The target is a DUF86 domain-containing protein from Faecalibacillus intestinalis.

Target sequence: MKKIINDDKVLYKMVEYIKDVKEYTFDCNKEEFLEDKKTQDATVKKIELLGEMVSRLSDGFKLEHNEIQWREIKGLRNVAVHQYDSVSMEDIWDMVQEDVPTLNSALCKILEQEYEYDMRECK

Starting nanobody, numbered sequentially along the chain: EVKLVESGGGLVQPGGSLRLSCAASGSTLSTIRMGWYRQTPGKQRDLVADITFFGVADYGDSVKGRFTISRDNTKNTVYLQMNSLKPEDTAVYYCYGRSGGSPPYWGQGTQVTVSS

In silico complex, binder last:
Amino acid sequence: MKKIINDDKVLYKMVEYIKDVKEYTFDCNKEEFLEDKKTQDATVKKIELLGEMVSRLSDGFKLEHNEIQWREIKGLRNVAVHQYDSVSMEDIWDMVQEDVPTLNSALCKILEQEYEYDMRECK
Amino acid sequence: EVKLVESGGGLVQPGGSLRLSCAASGSTLSTIRMGWYRQTPGKQRDLVADITFFGVADYGDSVKGRFTISRDNTKNTVYLQMNSLKPEDTAVYYCYGRSGGSPPYWGQGTQVTVSS
Repeated sequence: MKKIINDDKVLYKMVEYIKDVKEYTFDCNKEEFLEDKKTQDATVKKIELLGEMVSRLSDGFKLEHNEIQWREIKGLRNVAVHQYDSVSMEDIWDMVQEDVPTLNSALCKILEQEYEYDMRECK
Repeated sequence: EVKLVESGGGLVQPGGSLRLSCAASGSTLSTIRMGWYRQTPGKQRDLVADITFFGVADYGDSVKGRFTISRDNTKNTVYLQMNSLKPEDTAVYYCYGRSGGSPPYWGQGTQVTVSS
């Protein structure tokens, strides 16, 4: 065996990427985000990394946590590519406002309840 | 601008199953939270289930464990698998979608009747 990936460490890394997205967008409104290409690119990159991390989760873990449809998160790894031709920066902004916090809460709950992590900073 | 089209309702016996579908279409597709509310005459619409674009599902207490929501983002379609149906599940089921701070979009509703 070359390397063993623990599901909790994968989840924690996803939470770290979410924290980065929150930090990138904390001080901007929608209009500012739509005009700020550097923040857009950084945010999109972190969302793509969330999708990449899903491939590192064990199949058993994903079956146990089917309240999250992991396939849809995995699809985000290509959000900047033409697989989602209609995905605009307005769509990315909406993900940041709705999907990112909801996923964060779900991941933090798993880490706290099943792995006993201290996730008080998970806000 | 977004149009929601439900299908899959009908009459089923107690203990039976139904699967509802809702397809979203429109000229400005966005990353929307989609789901289902239901309504019986004289009552407010109650949440049945919804699912975010990222795939995080939530359920009303009365259907948890019996109903499963899923989505296919490549088809902009959400599905509600309803198992172990009870007479109290009888209602009009409305698909809904919401994006950002916009008011929700509603489908026209599909009748589900659970009766002997």

Nothing here was measured: all structures and effects on binding are computed predictions.

The starting nanobody is the template, and its CDR2 residue Val56 rests against target Thr102 and Leu103. Is Val56→Pro positive, negative or null for affinity? Strongly negative, the prediction says. No reliable binding pose emerges, perhaps because proline removes a backbone NH and restricts the shape of the loop. The template keeps its valine.

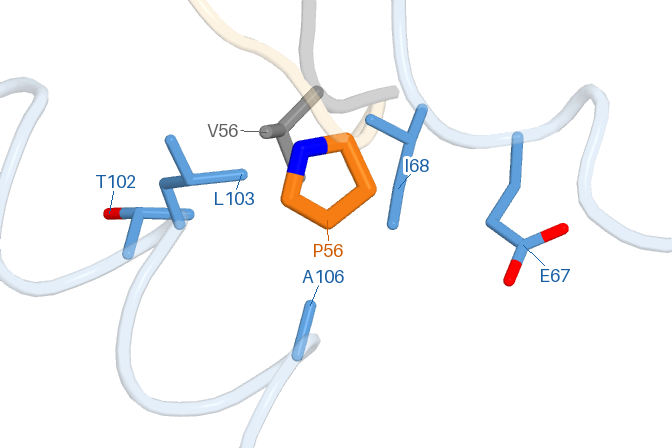
Val56→Pro near target Thr102 and Leu103, with the old side chain in gray, the new one in orange and target residues in blue. The close-ups each come from a single predicted structure, whose polar contacts are dashed; the description keeps to bonds found in a majority of the models.

Gly55 in CDR2 forms a backbone-to-backbone hydrogen bond with target Gln69. Suppose Gly55→Ile were present: would the nanobody become a poorer binder? Yes, a far poorer one is predicted. The mutant cannot be placed on the target with confidence. A branched side chain probably fits badly where the two backbones come so close, so glycine stays.

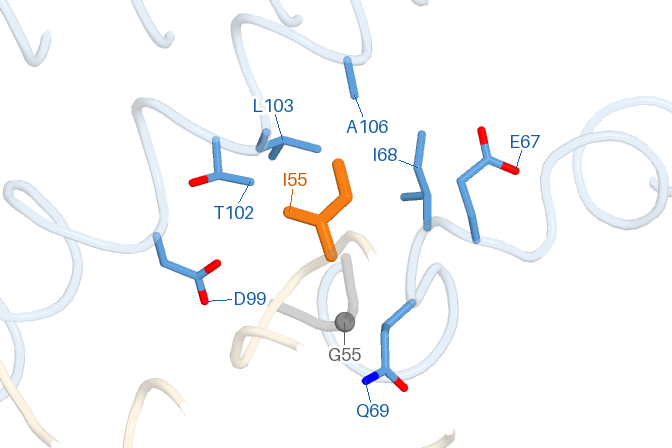
Gly55→Ile beside target Glu67, Ile68 and Gln69.

Phe53 in CDR2 lies against target Leu76 and Met95, and its backbone hydrogen-bonds to target Asp99. How does Phe53→Leu affect recognition? Predicted recognition suffers greatly, and no dependable complex is obtained. Leucine is also hydrophobic, but it may lack the reach and flat face that this surface needs. The replacement is dropped.

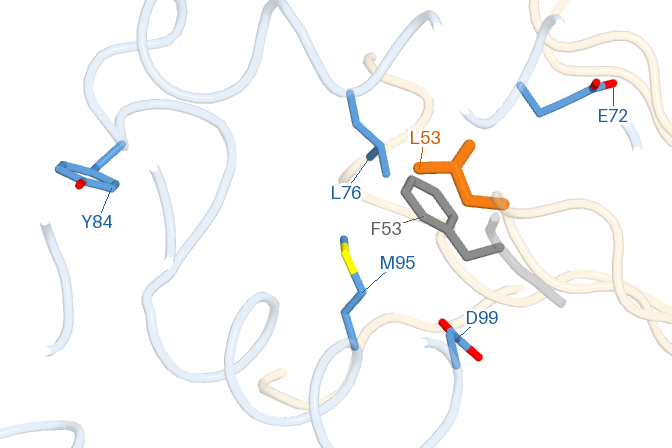
Phe53→Leu with target Leu76, Met95 and Asp99.

The neighboring Phe54 nestles among target Leu76, Met95, Asp99, Val100 and Leu103, with a backbone hydrogen bond to Asp99. Is the Phe54→Met mutant worse at binding than the template? No, they are predicted to be comparable. Methionine touches the same residues, although the backbone bond is lost, as are the links from binder Arg33 to target Glu98 and binder Thr52 to target Asp99. A long, flexible hydrophobic chain seems able to fill this pocket, but with no gain the template is unchanged.

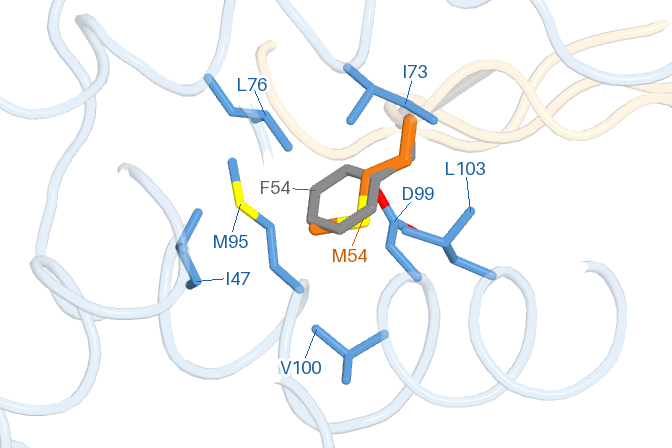
Phe54→Met among target Leu76, Met95, Val100 and Leu103.

Does Phe54→Ala, replacing that same pocket-filling ring, improve binding, or is it a liability? It is a severe liability in the prediction. The backbone bond to target Asp99 survives, but the side-chain packing disappears. Together with the methionine result, this suggests that hydrophobic bulk matters more here than either aromaticity or the backbone bond. Phe54 remains.

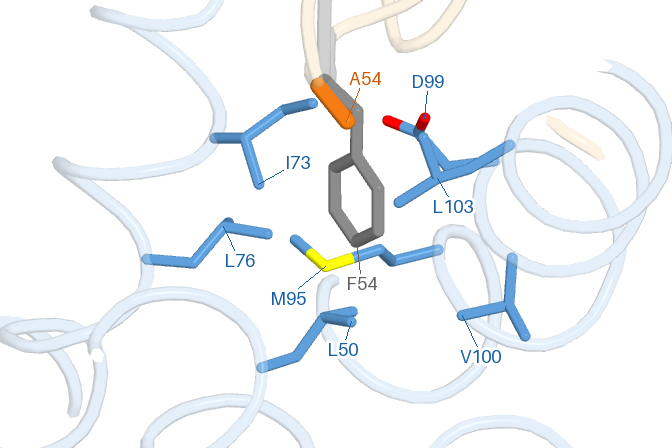
Phe54→Ala among target Leu76, Met95, Asp99 and Leu103.

Arg33 in CDR1 forms a salt bridge with target Glu98. Is Arg33→Lys likely to harm binding? No, it is predicted to be neutral. Lysine only grazes Glu98, yet it keeps a positive charge near an acidic stretch of the target, which may be enough. The template retains arginine.

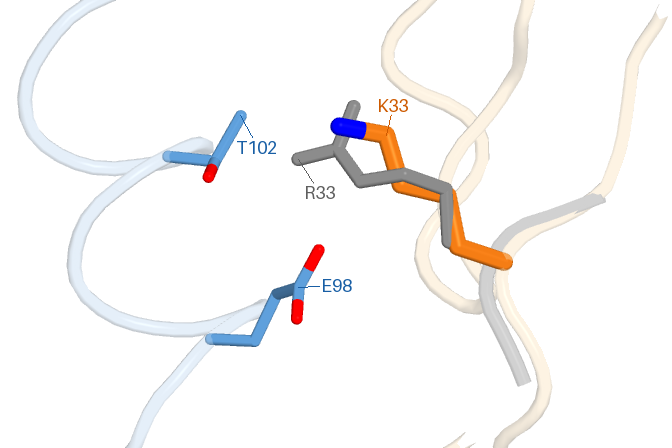
Arg33→Lys near target Glu98 and Thr102.

Ser30 in CDR1 makes only glancing contact with target Asp91. Would you rate Ser30→Asp as positive, negative or null for affinity? Negative, by the prediction. The aspartate has no lasting contact with the target, although binder Phe53 and Asn73 now touch target Tyr84. Repulsion from Asp91 is a plausible cause, and the mutant is set aside.

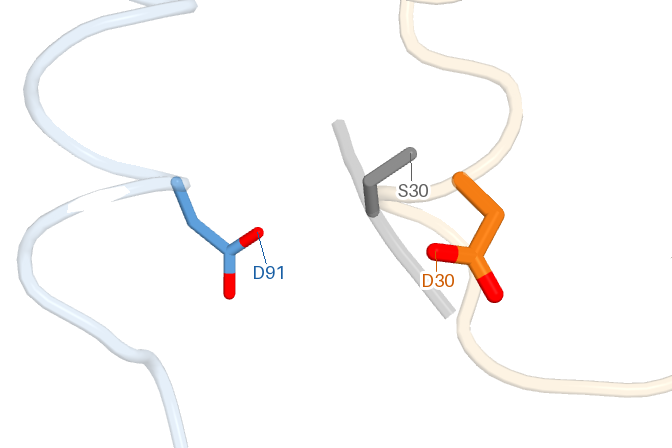
Ser30→Asp beside target Asp91.

Gly100 in CDR3 just brushes target Asp94. With Gly100→Tyr present, would the nanobody be a poorer binder? Yes, it is expected to be poorer. The ring settles against target Asp94 and Gln97, while binder Ser99 loses its hydrogen bond to Asp94. The added bulk may suit this polar surface badly or restrict a loop that benefits from glycine's flexibility. Gly100 is kept.

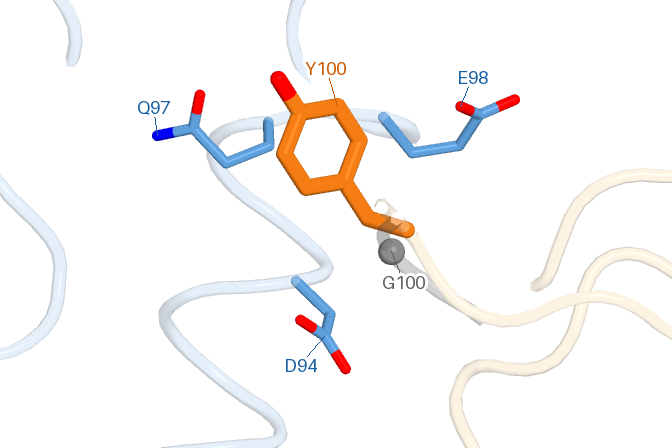
Gly100→Tyr near target Asp94, Gln97 and Glu98.

Ile51 in CDR2 leans on target Gln69. What does Ile51→Tyr do to recognition? Modelled recognition suffers badly. Tyrosine finds no stable contact, and the nanobody shifts position. Binder Phe53 now reaches target Asp91, binder Phe54 reaches target Ile73, and binder Arg71 forms a salt bridge with target Glu72. However, binder Gly55 loses its backbone bond to target Gln69, and binder Thr52 and Val56 lose their packing on target Thr102 and Leu103, respectively. The larger ring probably unseats CDR2, and the template stands.

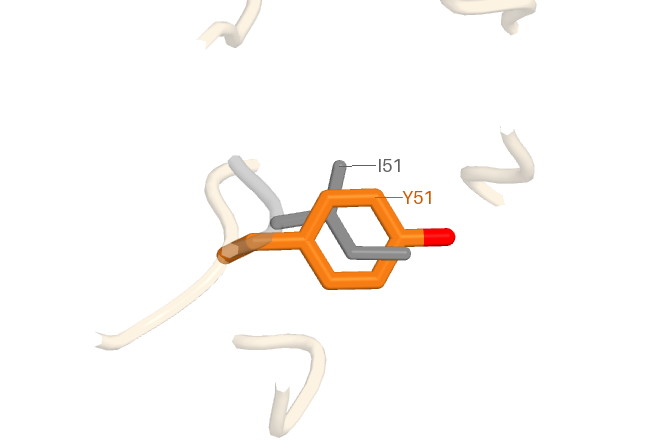
Ile51→Tyr, with the old binder laid onto the new pose and no target residue close enough to be drawn.

Arg33→Ile replaces the binder's salt-bridge partner for target Glu98. Is this mutant worse at binding than the template? Yes, it is predicted to be far worse, with no credible pose. Since lysine was tolerated, the position seems to need a long, positively charged side chain more than one exact salt bridge. Arg33 stays.

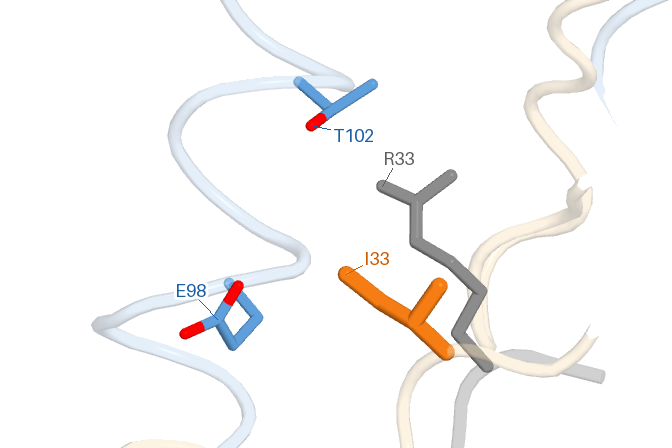
Arg33→Ile near target Glu98 and Thr102.

Thr52 in CDR2 hydrogen-bonds to target Asp99 and sits against target Thr102. Does Thr52→Ser help binding, or is it a liability? It is a predicted liability. Serine retains a hydroxyl but makes only faint contact with either residue. Threonine's methyl group probably supplies packing and helps orient the hydroxyl, so the template keeps it.

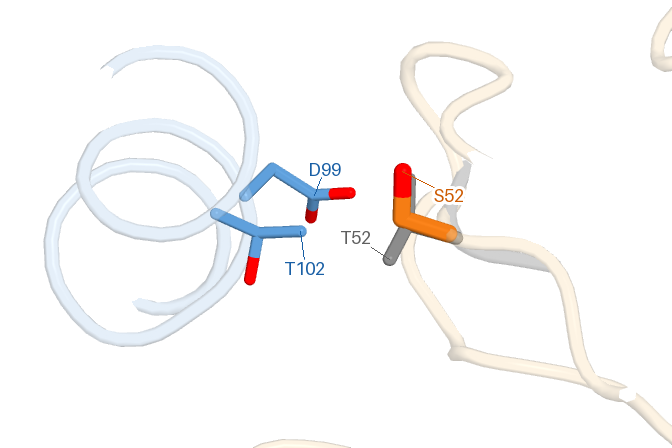
Thr52→Ser beside target Asp99 and Thr102.

The backbone of Ala57 in CDR2 hydrogen-bonds to that of target Glu67. Is Ala57→Pro likely to be harmful to binding? Yes, the prediction is that it does harm. Proline still touches Glu67, but the backbone bond is gone, as is the bond from binder Ser99 to target Asp94. Proline's lack of a backbone NH is the likely explanation, and alanine is retained.

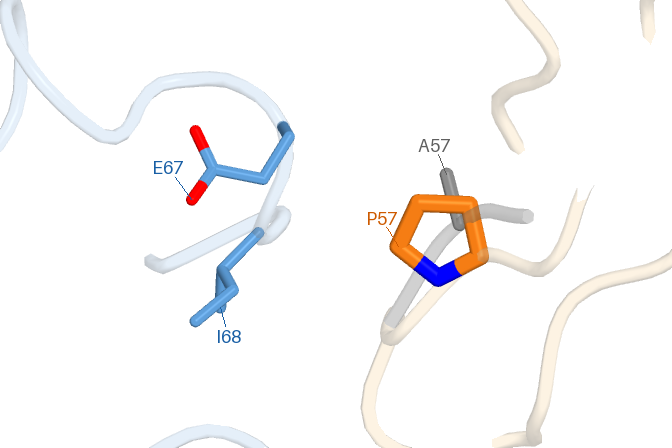
Ala57→Pro beside target Glu67 and Ile68.

Thr52→Met replaces the binder residue that bonds to target Asp99 and packs against target Thr102. Is it positive, negative or null for affinity? Strongly negative, as computed, and no convincing complex forms. Methionine has no hydroxyl and is probably too long for the space. With serine also falling short, this site appears to want both threonine's shape and its chemistry. Thr52 remains.

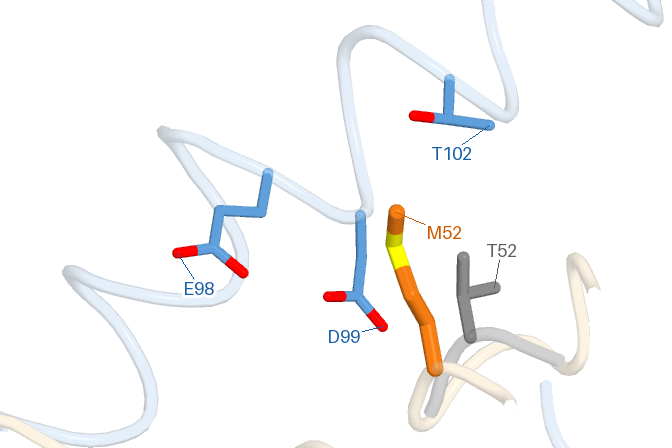
Thr52→Met near target Glu98, Asp99 and Thr102.

Ser99 in CDR3 hydrogen-bonds to target Asp94. Suppose it is replaced, as in Ser99→Asn: does the nanobody become a poorer binder? No, it is predicted to be about as good as before. Asparagine hardly reaches Asp94, which suggests that the original bond contributes little. The template is unchanged.

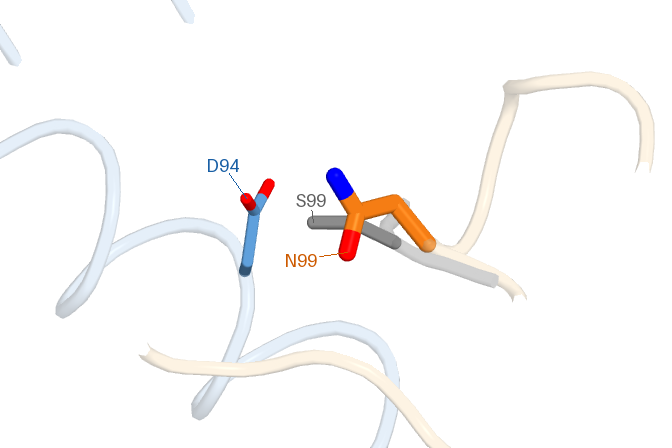
Ser99→Asn beside target Asp94.

Thr31 in CDR1 has no consistent contact with the target. How does Thr31→Tyr affect recognition? It looks essentially the same in the prediction. Tyrosine finds no regular partner either, so its extra surface appears to go unused. Binder Ser99 loses its bond to target Asp94, again without evident cost. This replacement is not carried forward.

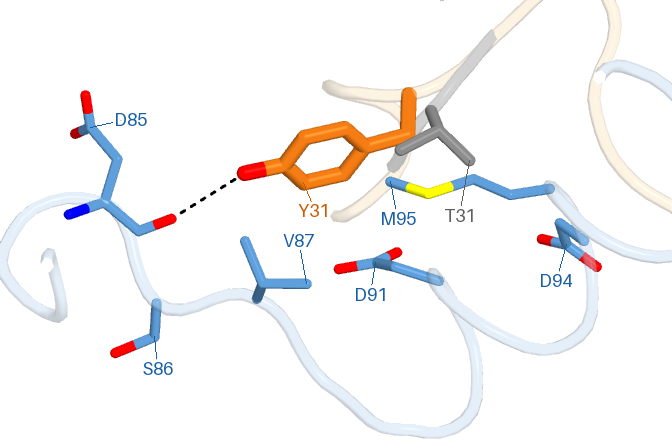
Thr31→Tyr in the vicinity of target Ser86, Val87, Asp91 and Met95.

Leu29 in CDR1 only skims target Ser86 and Asp91. Is the Leu29→Arg mutant worse at binding than the template? No, it is predicted to be better. Arginine lies against target Glu90 and forms salt bridges with Glu90, Asp91 and Asp94. Binder Ser30 gains a backbone hydrogen bond to target Asp91, while binder Ser99 loses its bond to target Asp94. Matching this acidic cluster with a positive charge apparently outweighs the nearness of target Lys30, which is also positive. This mutant becomes the template.

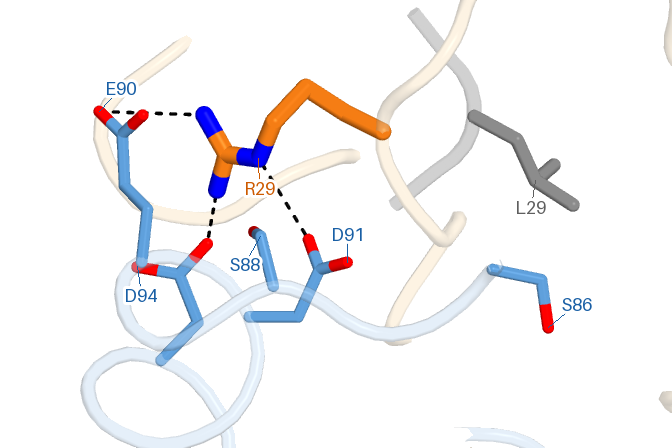
Leu29→Arg near target Glu90, Asp91 and Asp94.

In the template carrying Arg29, binder Ser30 rests on target Asp91 and hydrogen-bonds to it through both backbone and side chain. Does Ser30→Ile improve binding, or is it a liability? It improves predicted binding. Isoleucine gives up the side-chain bond, keeps the backbone bond, and packs against target Asp91 and Met95. Binder Ile32 also gains contact with Met95, while binder Arg29 adds packing on target Asp91 and a hydrogen bond to the backbone of target Glu90. Covering the hydrophobic methionine seems to be worth more than the hydroxyl, and isoleucine brings none of the negative charge that aspartate did. The template now carries both Arg29 and Ile30.

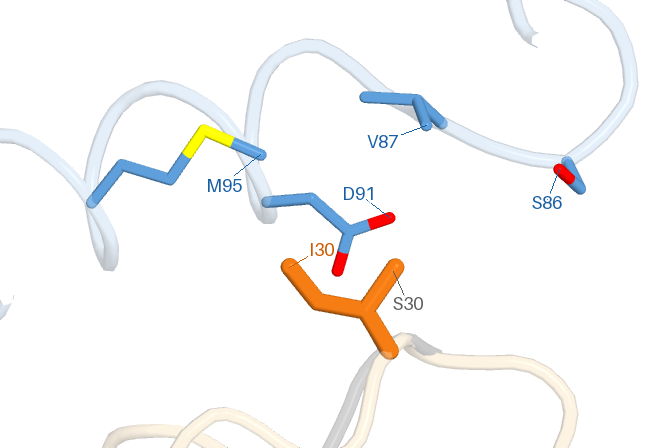
Ser30→Ile near target Asp91 and Met95.

Binder Val56 still lies against target Thr102 and Leu103. Is Val56→Ile likely to harm binding? Yes, it is predicted to be harmful. Isoleucine keeps both contacts and adds target Ile68, so the contacts alone do not explain the decline. The extra carbon may crowd a site that valine already fits. The replacement is not kept.

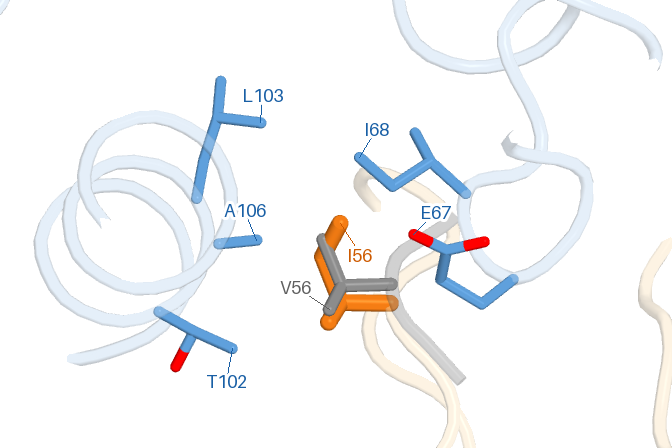
Val56→Ile among target Ile68, Thr102 and Leu103.

The best design overall is the starting nanobody with Leu29→Arg/Ser30→Ile, and its interface is predicted with confidence.

Its sequence is: EVKLVESGGGLVQPGGSLRLSCAASGSTRITIRMGWYRQTPGKQRDLVADITFFGVADYGDSVKGRFTISRDNTKNTVYLQMNSLKPEDTAVYYCYGRSGGSPPYWGQGTQVTVSS

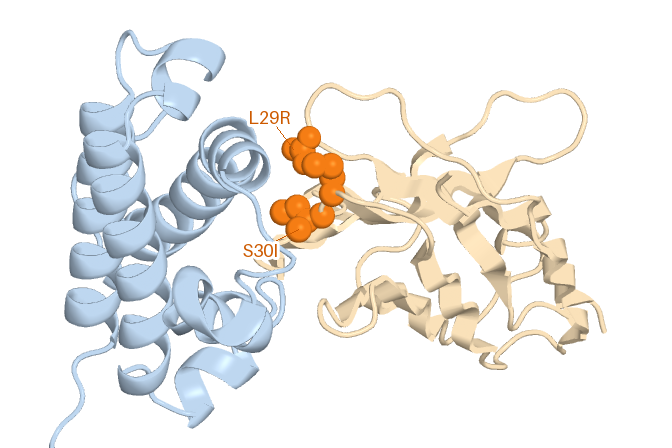
The whole final complex, with the target in pale blue, the binder in pale orange and the side chains that differ from the start as orange spheres.

The predictions favor a binder whose CDR2 fits closely against the hydrophobic surface around target Leu76, Met95, Val100 and Leu103. Binder position 54 needs a large hydrophobic side chain, either phenylalanine or methionine, while position 53 prefers phenylalanine to leucine. Around them, binder Ile51, Thr52 and Val56 fare better than every substitute tried, and binder Gly55 and Ala57 pair with the target backbone at Gln69 and Glu67.

In CDR1, the predictions favor positive charge facing the target's acidic residues: arginine at binder position 29 for target Glu90, Asp91 and Asp94, and arginine or lysine at binder position 33 near target Glu98. Alongside Arg29, they favor isoleucine at binder position 30, where it reaches target Met95. Binder positions 31 and 99 each tolerate the replacement tried, without gain.

They disfavor proline at binder positions 56 and 57, extra bulk at 51, 52, 55, 56 and 100, smaller side chains at 52 and 53, alanine at 54, negative charge at 30 and loss of the positive charge at 33. On this target, added contacts seem to help when their chemistry matches the surface and the fit of CDR2 is preserved.